Q: The target is the FAD-binding FR-type domain of ferredoxin–NADP reductase from Picosynechococcus sp.

Target sequence: KTPFLGKCIENYELVDEGGSGTVRHVTFDISEGDLRYLEGQSIGIIPPGEDKNGKPHKLRLYSIASTRHGDMEDNKTVSLCVRQLEYQDPESGETVYGVCSTYLCNLPVGTDDVKITGPVGKEMLL

Starting antibody Fv, numbered sequentially along each chain: VH: EVQLVESGAEVKKPGSSVKVSCKASGGTFRYNTITWVRQAPGQGLEWVGGFIPILRNPNYAQKFQGRVTITADESTSTAYMELTSLTSEDTAVYYCAREHLKSSLSLYPWGQGTLVTVSS VL: DIQLTQSPSSLSASVGDRVTITCQASQDFEEPINWYQQKPGKAPNLLIYDTFSLHTGVPSRFRGSGSGTDFTFTISSLQPEDIATYYCQQEVAFLYTFGQGTRLEIK

Folding the sequences together gives this model.
Amino acid sequence: KTPFLGKCIENYELVDEGGSGTVRHVTFDISEGDLRYLEGQSIGIIPPGEDKNGKPHKLRLYSIASTRHGDMEDNKTVSLCVRQLEYQDPESGETVYGVCSTYLCNLPVGTDDVKITGPVGKEMLL
Amino acid sequence: EVQLVESGAEVKKPGSSVKVSCKASGGTFRYNTITWVRQAPGQGLEWVGGFIPILRNPNYAQKFQGRVTITADESTSTAYMELTSLTSEDTAVYYCAREHLKSSLSLYPWGQGTLVTVSS
Amino acid sequence: DIQLTQSPSSLSASVGDRVTITCQASQDFEEPINWYQQKPGKAPNLLIYDTFSLHTGVPSRFRGSGSGTDFTFTISSLQPEDIATYYCQQEVAFLYTFGQGTRLEIK
């Protein structure tokens, strides 16, 4: 459960059709580490900072979007399709943002300290 | 507004395969995830797998990994689910359902369902 | 491992009753819950998305609430046409999980 530190090398909007949401293609360079994956696996991302109780954030799983056609070197990159979670809680009146999805969707290209775990394969659920 | 129409009912023998189609009309096909949910007689809903056309990438429930192949043909706006090595426990109604990548995390609309019966 | 546990598995109620169904997630994924109605012989139909929001055309007697791991579905005044099985559902990283369902009947 020791995170690999990945570098963001791509982050762009995937869907240009209308609507208020954001869906990003986010790519990490993993060439300098031991992270290896197969198509159909997931990786975990640990967002920085602490939750509302002062504890480290739990990892969030994202399905790997890169295929052998988009990654000619199995160990050089991994890509995710990330939907930014955003909805309104009518009881509180607040907009709820997903912590990890927002972190990833706003991630600047060049960020090199992204905590990545996994992969996890046949057990796609934790 | 998107509509989903599935292929007709099928009767299969154990050990064979079935391929169900789901044709979408309306909307932009490549921006939708088409997912497959089955329901055995008298049972609840069970996710099988899905396909994200913009990424040309399927994902599968662990239970079906190795037996299911989900594909799509953007030119005909049609998704396909193929399930192999059928047993009587695969008898179910197979639904396709749509999720737009940007507008919600929910499944709407659903196809009408395809009954697959596996019997000797 | 995403698991959604609904309570109760079945219930009978009279027209006009308040009906409450709960859905508990195995852990807090910070994802909303959706609710579906399924009538016999029909495909499921979306009622509530993003935990709180009514799908277009859904009567205001239906309500969703909750957060974290604990979610609730309520019918404020049961009508005869509400006889159905109800499912909660959550999506995490394009993985979909349904609760086992709650069958609602009229006494």

A: Every structure and binding outcome here is a prediction, scored from modelled interfaces rather than measured.

Q: VH Tyr31 rests against target Val15 and Glu17 and hydrogen-bonds to Asp16, while VL Phe29 grazes target Arg60. Would VH Tyr31→Lys with VL Phe29→Met help or hurt?

A: Hurt, the prediction says. The variant has no reliable pose, so its contacts are unknown. Lysine suits an acidic loop in charge but lacks the ring's flat surface, though either swap could be responsible.

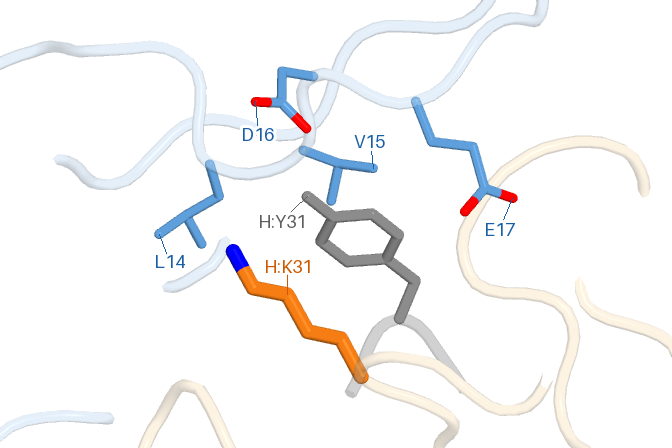
VH Tyr31→Lys, overlaid on the baseline pose near target Val15, Asp16 and Glu17, with the old side chain gray, the new one orange and the target blue. In every panel, a dashed line is a polar contact in that particular model; only those that persist from model to model count as bonds in the text.

Q: VH His100 brushes target Glu17, and VL Gln27 has no steady contact. Is the variant with VH His100→Asn and VL Gln27→Phe stronger or weaker than the baseline?

A: Much weaker, as modelled. Its placement is uncertain, and such sparse original contacts don't explain so large a drop.

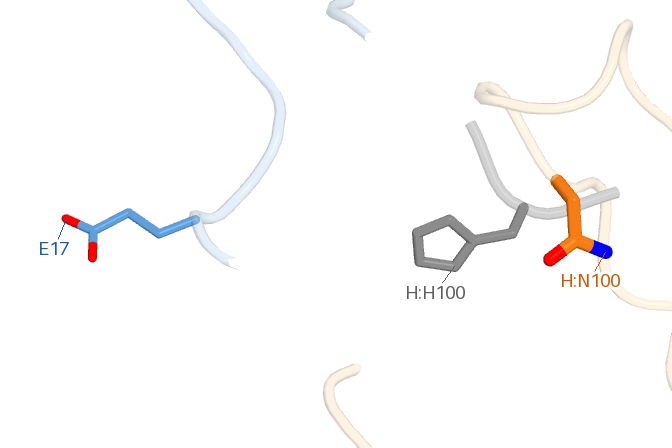
VH His100→Asn beside target Glu17.

Q: VH Asn57 hydrogen-bonds to the backbone of target Ile64. True or false: VH Asn57→Val, with VH Tyr31→His at the Val15–Glu17 contact, would outperform the baseline.

A: False, it is predicted to underperform. No dependable pose emerges. Valine's side chain cannot hydrogen-bond and histidine offers a smaller ring, so both may cost something.

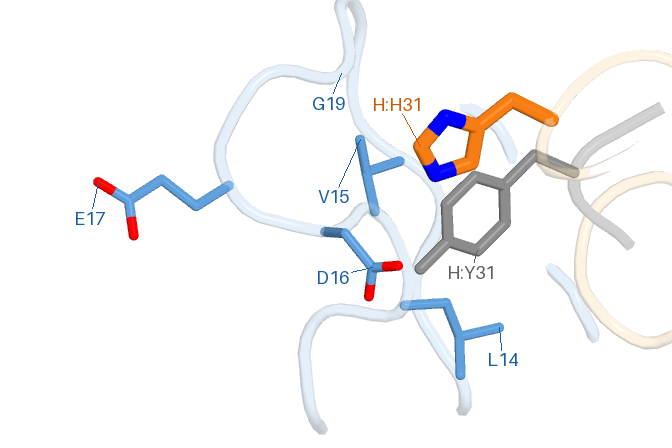
VH Tyr31→His near target Val15, Asp16 and Glu17.

Q: VL Glu30 forms a salt bridge with target Arg60. What's the effect of VL Glu30→Arg with VH His100→Asn, next to target Glu17?

A: Negative, and strongly so in the prediction. The pose is unresolved. Arginine facing arginine would trade attraction for repulsion, but the histidine swap may contribute too.

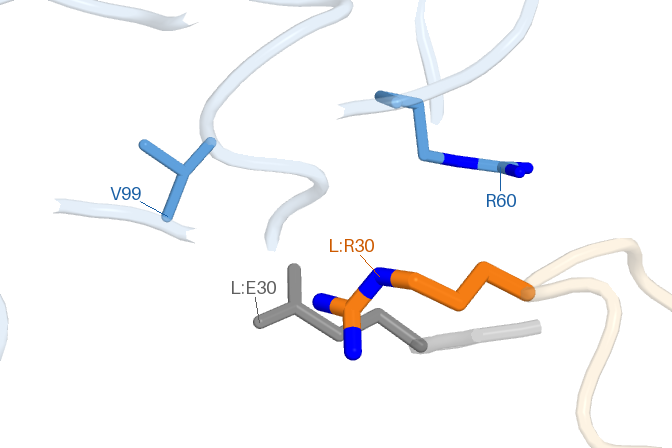
VL Glu30→Arg with target Arg60 and Val99.

Q: VH Leu101 lies against target Val15, as VH Tyr31 does, and its backbone hydrogen-bonds to target Arg83. What are VH Tyr31→Pro and VH Leu101→Ala likely to do to binding?

A: Likely diminish it greatly. The model can't place this variant with confidence. Both swaps remove nonpolar surface from around Val15, and proline may also distort CDR-H1.

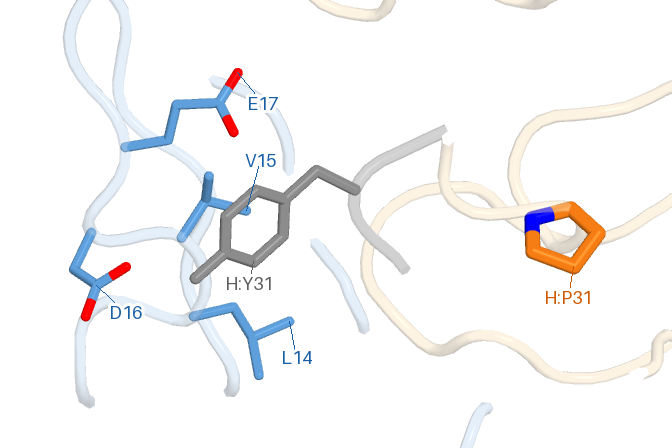
VH Tyr31→Pro, overlaid on the baseline pose by target Leu14 through Glu17.

Q: VL Phe94 sits against target Cys81. Is the variant combining VL Phe94→Asp with VH Tyr31→Ile, at the Val15–Glu17 contact, going to bind worse?

A: Yes, it is expected to be far worse. There is no trustworthy pose, but aspartate would put a charge at a nonpolar contact, and isoleucine has no side-chain group for bonding to target Asp16.

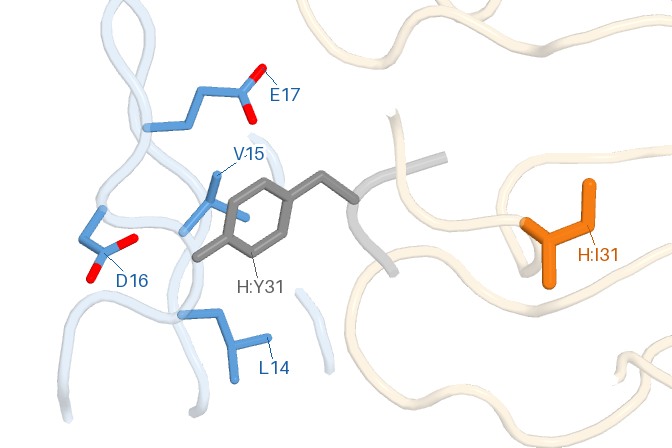
VH Tyr31→Ile, overlaid on the baseline pose by target Leu14 through Glu17.

Q: VH Lys102 forms a salt bridge with target Glu13, and both touches Val15 and Gly21 and hydrogen-bonds to their backbones. VL Glu91 has no steady contact. Would VH Lys102→Thr with VL Glu91→Phe help or hurt?

A: Hurt badly, by the prediction. The new contacts can't be established. Threonine lacks the reach and charge behind lysine's network, a plausible cause that this pair doesn't isolate.

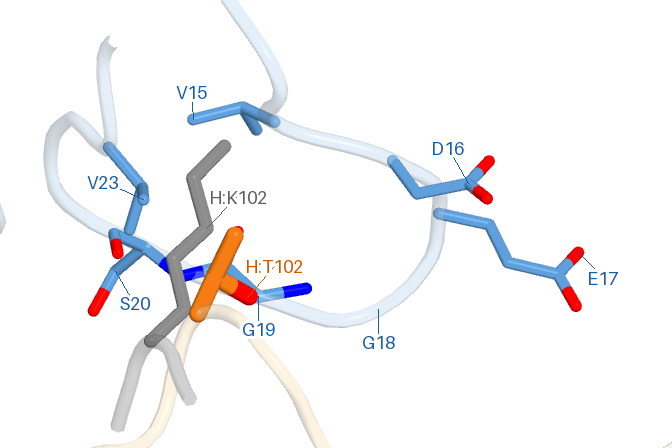
VH Lys102→Thr beside the target stretch from Val15 to Ser20.

Q: Take VH Tyr31→Asp, at the Val15–Glu17 contact, with VL Gln27→Asn, which has no regular partner. Stronger or weaker than the baseline?

A: Far weaker, as computed, and with no settled pose. Aspartate gives up the ring and would bring negative charge toward target Asp16 and Glu17, which probably repel it.

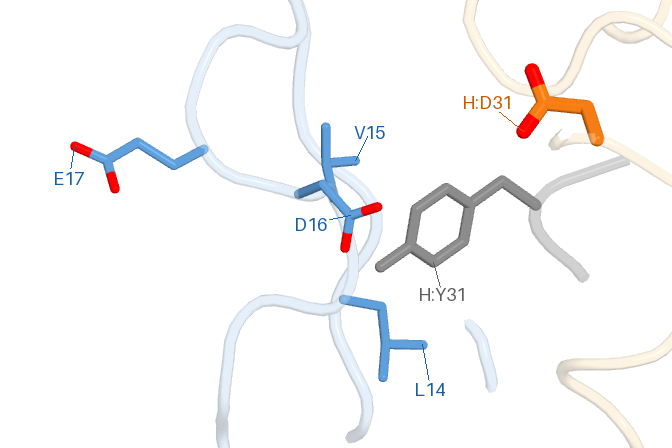
VH Tyr31→Asp near target Asp16 and Glu17.

Q: VH Leu55 nestles against target Ala65 and Cys81, while VH Glu99 has no steady contact. True or false: VH Leu55→Phe with VH Glu99→Pro would outperform the baseline.

A: False, it is predicted to fall far short. Without a reliable pose, the cause stays open: phenylalanine may crowd the site, or proline may reshape CDR-H3.

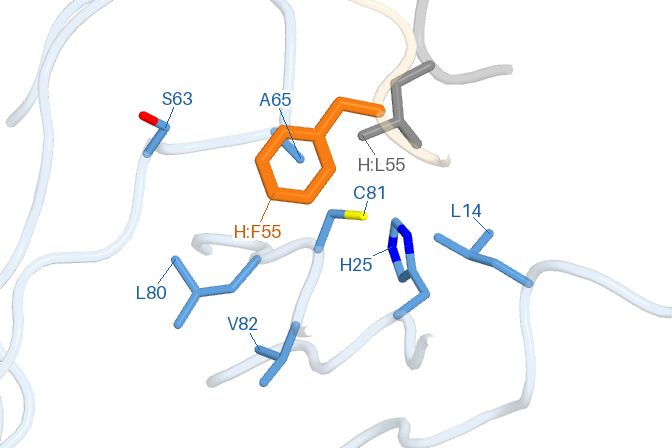
VH Leu55→Phe, overlaid on the baseline pose near target His25, Ala65 and Cys81.

Q: VL Ala93 touches target Tyr62, and its backbone hydrogen-bonds to Ser63. What's the effect of VL Ala93→Ser with VH Asn57→Met, which replaces the partner of target Ile64's backbone?

A: Positive, in the prediction, and this becomes the baseline. VL Ser93 keeps both contacts and adds a hydrogen bond to the Ser63 backbone. VH Met57 gives up the Ile64 bond and leans on target Ala65, while VH Lys102 gains contact with target Gly18 and Thr22. The added hydroxyl and the flexible nonpolar chain may both help.

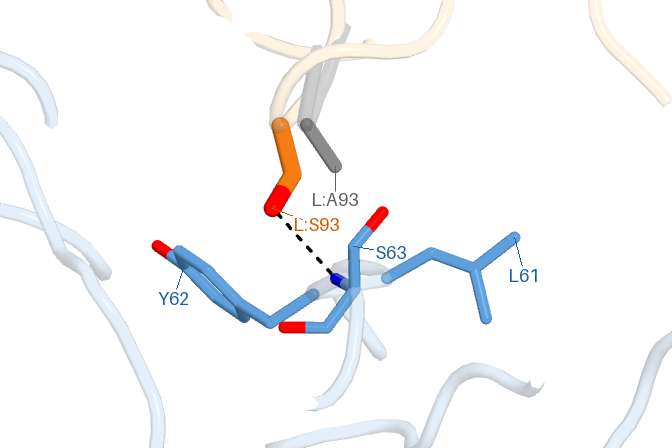
VL Ala93→Ser with target Leu61, Tyr62 and Ser63.

Q: VH His100 now lightly touches target Glu17 and Gly18. What's VH His100→Ser alone likely to do?

A: Likely diminish binding sharply. Serine makes no steady contact. VH Lys102 gains a backbone hydrogen bond to target Ser20, but VH Thr28 and Tyr31 lose target Glu17, and VH Leu101 loses Val15. Histidine seems to hold its neighbours in position, which would also fit both variants with asparagine there.

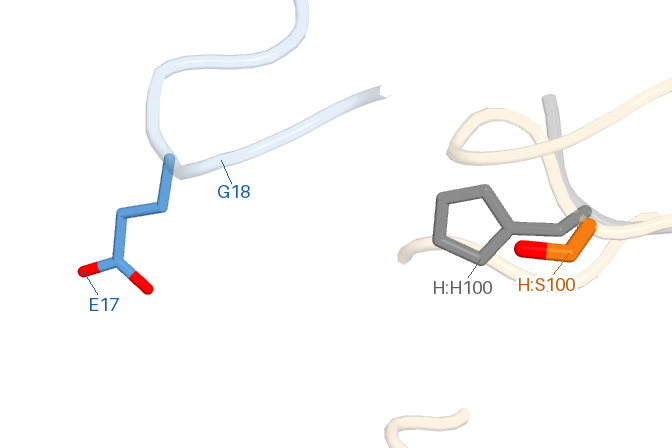
VH His100→Ser with target Glu17 and Gly18.

Q: VL Leu95 only skims target Ser42 and Ser63. Is the VL Leu95→Lys variant going to bind worse?

A: No, it is predicted to bind better and becomes the baseline. Lysine skims the same serines, so its own contacts don't explain the gain. Elsewhere, VH Met57 reaches target Ser63 and VH Gln65 hydrogen-bonds to the backbone of target Glu123, while VH Lys102 loses Gly18. The Fv may be settling a little differently.

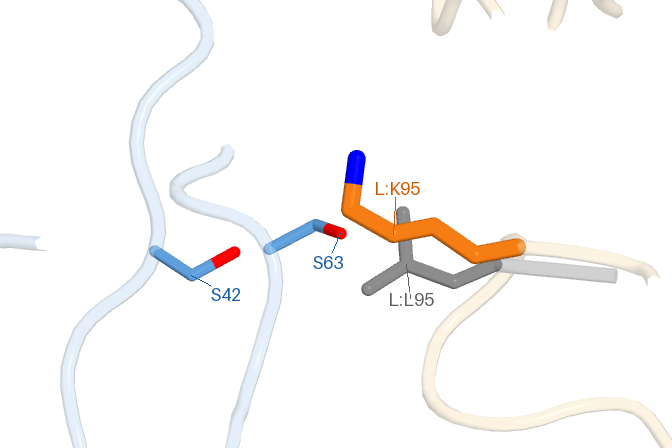
VL Leu95→Lys with target Ser42 and Ser63.

Q: VH Asn32 has no steady contact with the target. Would VH Asn32→Ser help or hurt?

A: Neither, really, as modelled, so the baseline keeps asparagine. Serine also stays clear of the target. VH His100 gains a hydrogen bond to target Glu17, apparently too little to matter overall.

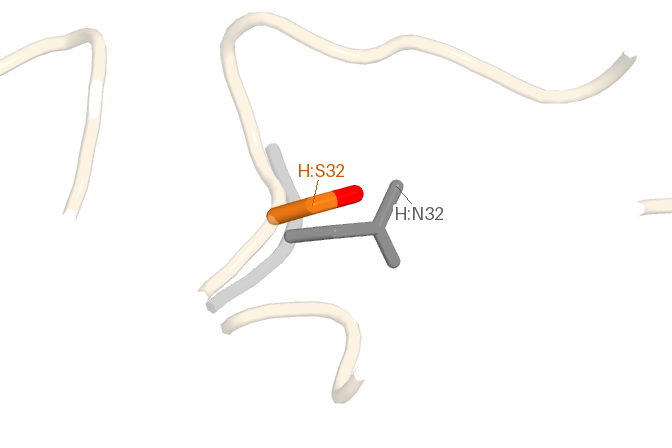
VH Asn32→Ser, with no target residue close enough to draw.

Q: VH Thr33 has no regular partner, and VH Leu105 lies against target Arg83. Is the variant with VH Thr33→Tyr and VH Leu105→Ile stronger or weaker?

A: Stronger, the prediction says, and it is the new baseline. Neither new residue touches the target steadily. However, VH Leu55 gains target His25, and VH His100 and Lys102 hydrogen-bond to target Glu17, the lysine through Glu17's backbone. VH Lys102 loses its bond to the Val15 backbone, and VH Gln65 loses target Glu123 and Met124. The benefit may come from repacked binder loops, and neither swap can be credited alone.

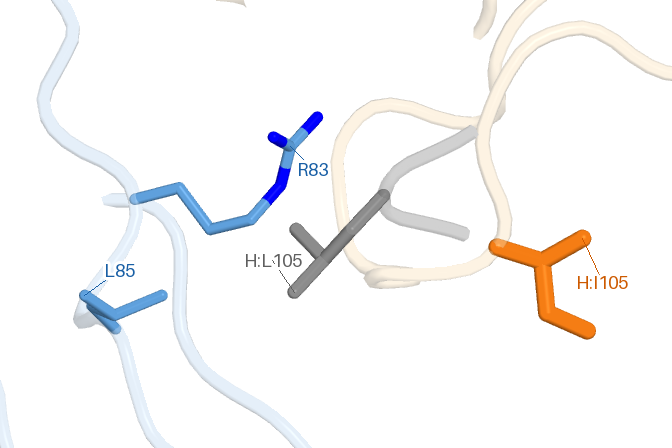
VH Leu105→Ile with target Arg83 and Leu85.

Q: In this baseline, VH Glu99 forms a salt bridge with target Arg83. True or false: VH Glu99→Arg would outperform it.

A: False, it is expected to underperform. Two positive charges now sit close together. VH Leu101 loses its backbone bond to Arg83, VH His100 its bond to target Glu17, and VH Leu55 its contact with target His25. Repulsion probably unsettles the surrounding interface.

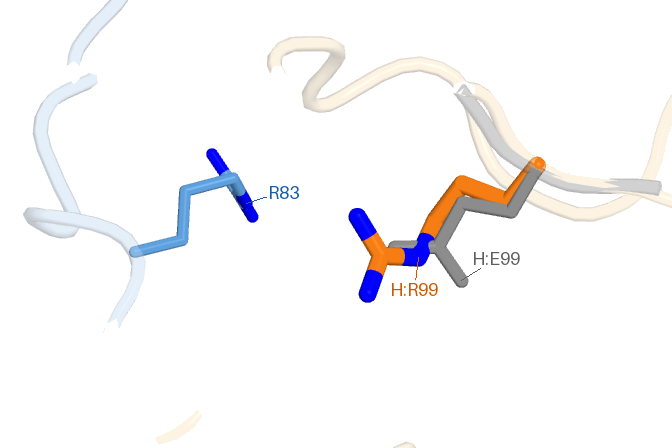
VH Glu99→Arg beside target Arg83.

Q: Which design comes out best overall?

A: The one carrying VH Thr33→Tyr, Asn57→Met and Leu105→Ile with VL Ala93→Ser and Leu95→Lys. It is predicted to bind far better than the start, with a confidently modelled interface.

Its sequence: VH: EVQLVESGAEVKKPGSSVKVSCKASGGTFRYNYITWVRQAPGQGLEWVGGFIPILRMPNYAQKFQGRVTITADESTSTAYMELTSLTSEDTAVYYCAREHLKSSISLYPWGQGTLVTVSS VL: DIQLTQSPSSLSASVGDRVTITCQASQDFEEPINWYQQKPGKAPNLLIYDTFSLHTGVPSRFRGSGSGTDFTFTISSLQPEDIATYYCQQEVSFKYTFGQGTRLEIK

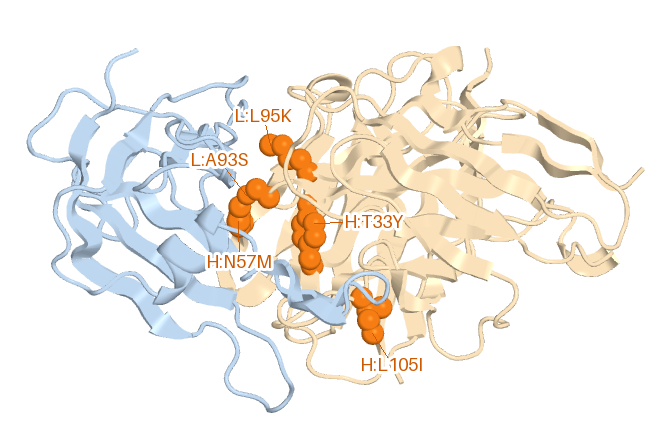
The whole final complex, with the target pale blue, the binder pale orange and the side chains that differ from the start as orange spheres.

Q: What does this target want from a binder?

A: The predictions favor a close grip on the target's Val15–Gly21 loop, using an aromatic hydrogen-bonding side chain at VH Tyr31, a nonpolar one at VH Leu101 and a long cationic one at VH Lys102. VH Thr28 and His100 add hydrogen bonds to Glu17. Every variant replacing VH Tyr31 scores lower, though always alongside another swap; the evidence for VH His100 is more direct.

They also favor acids opposite the target's arginines: VH Glu99 and VL Glu91 at Arg83, and VL Glu30 at Arg60. Nonpolar VH Ile54, Leu55 and Met57 and VL Phe94 cover the patch around target Leu14, Ala65 and Cys81, while VL Pro32 and Phe52 meet target Tyr87. A small hydroxyl at VL Ser93 suits the backbone of target Ser63.

The predictions argue against placing like charges together, shrinking VH His100 or stripping away the side chains around target Val15. Positions with little direct contact still deserve attention, since swaps there can shift how their neighbours meet the target.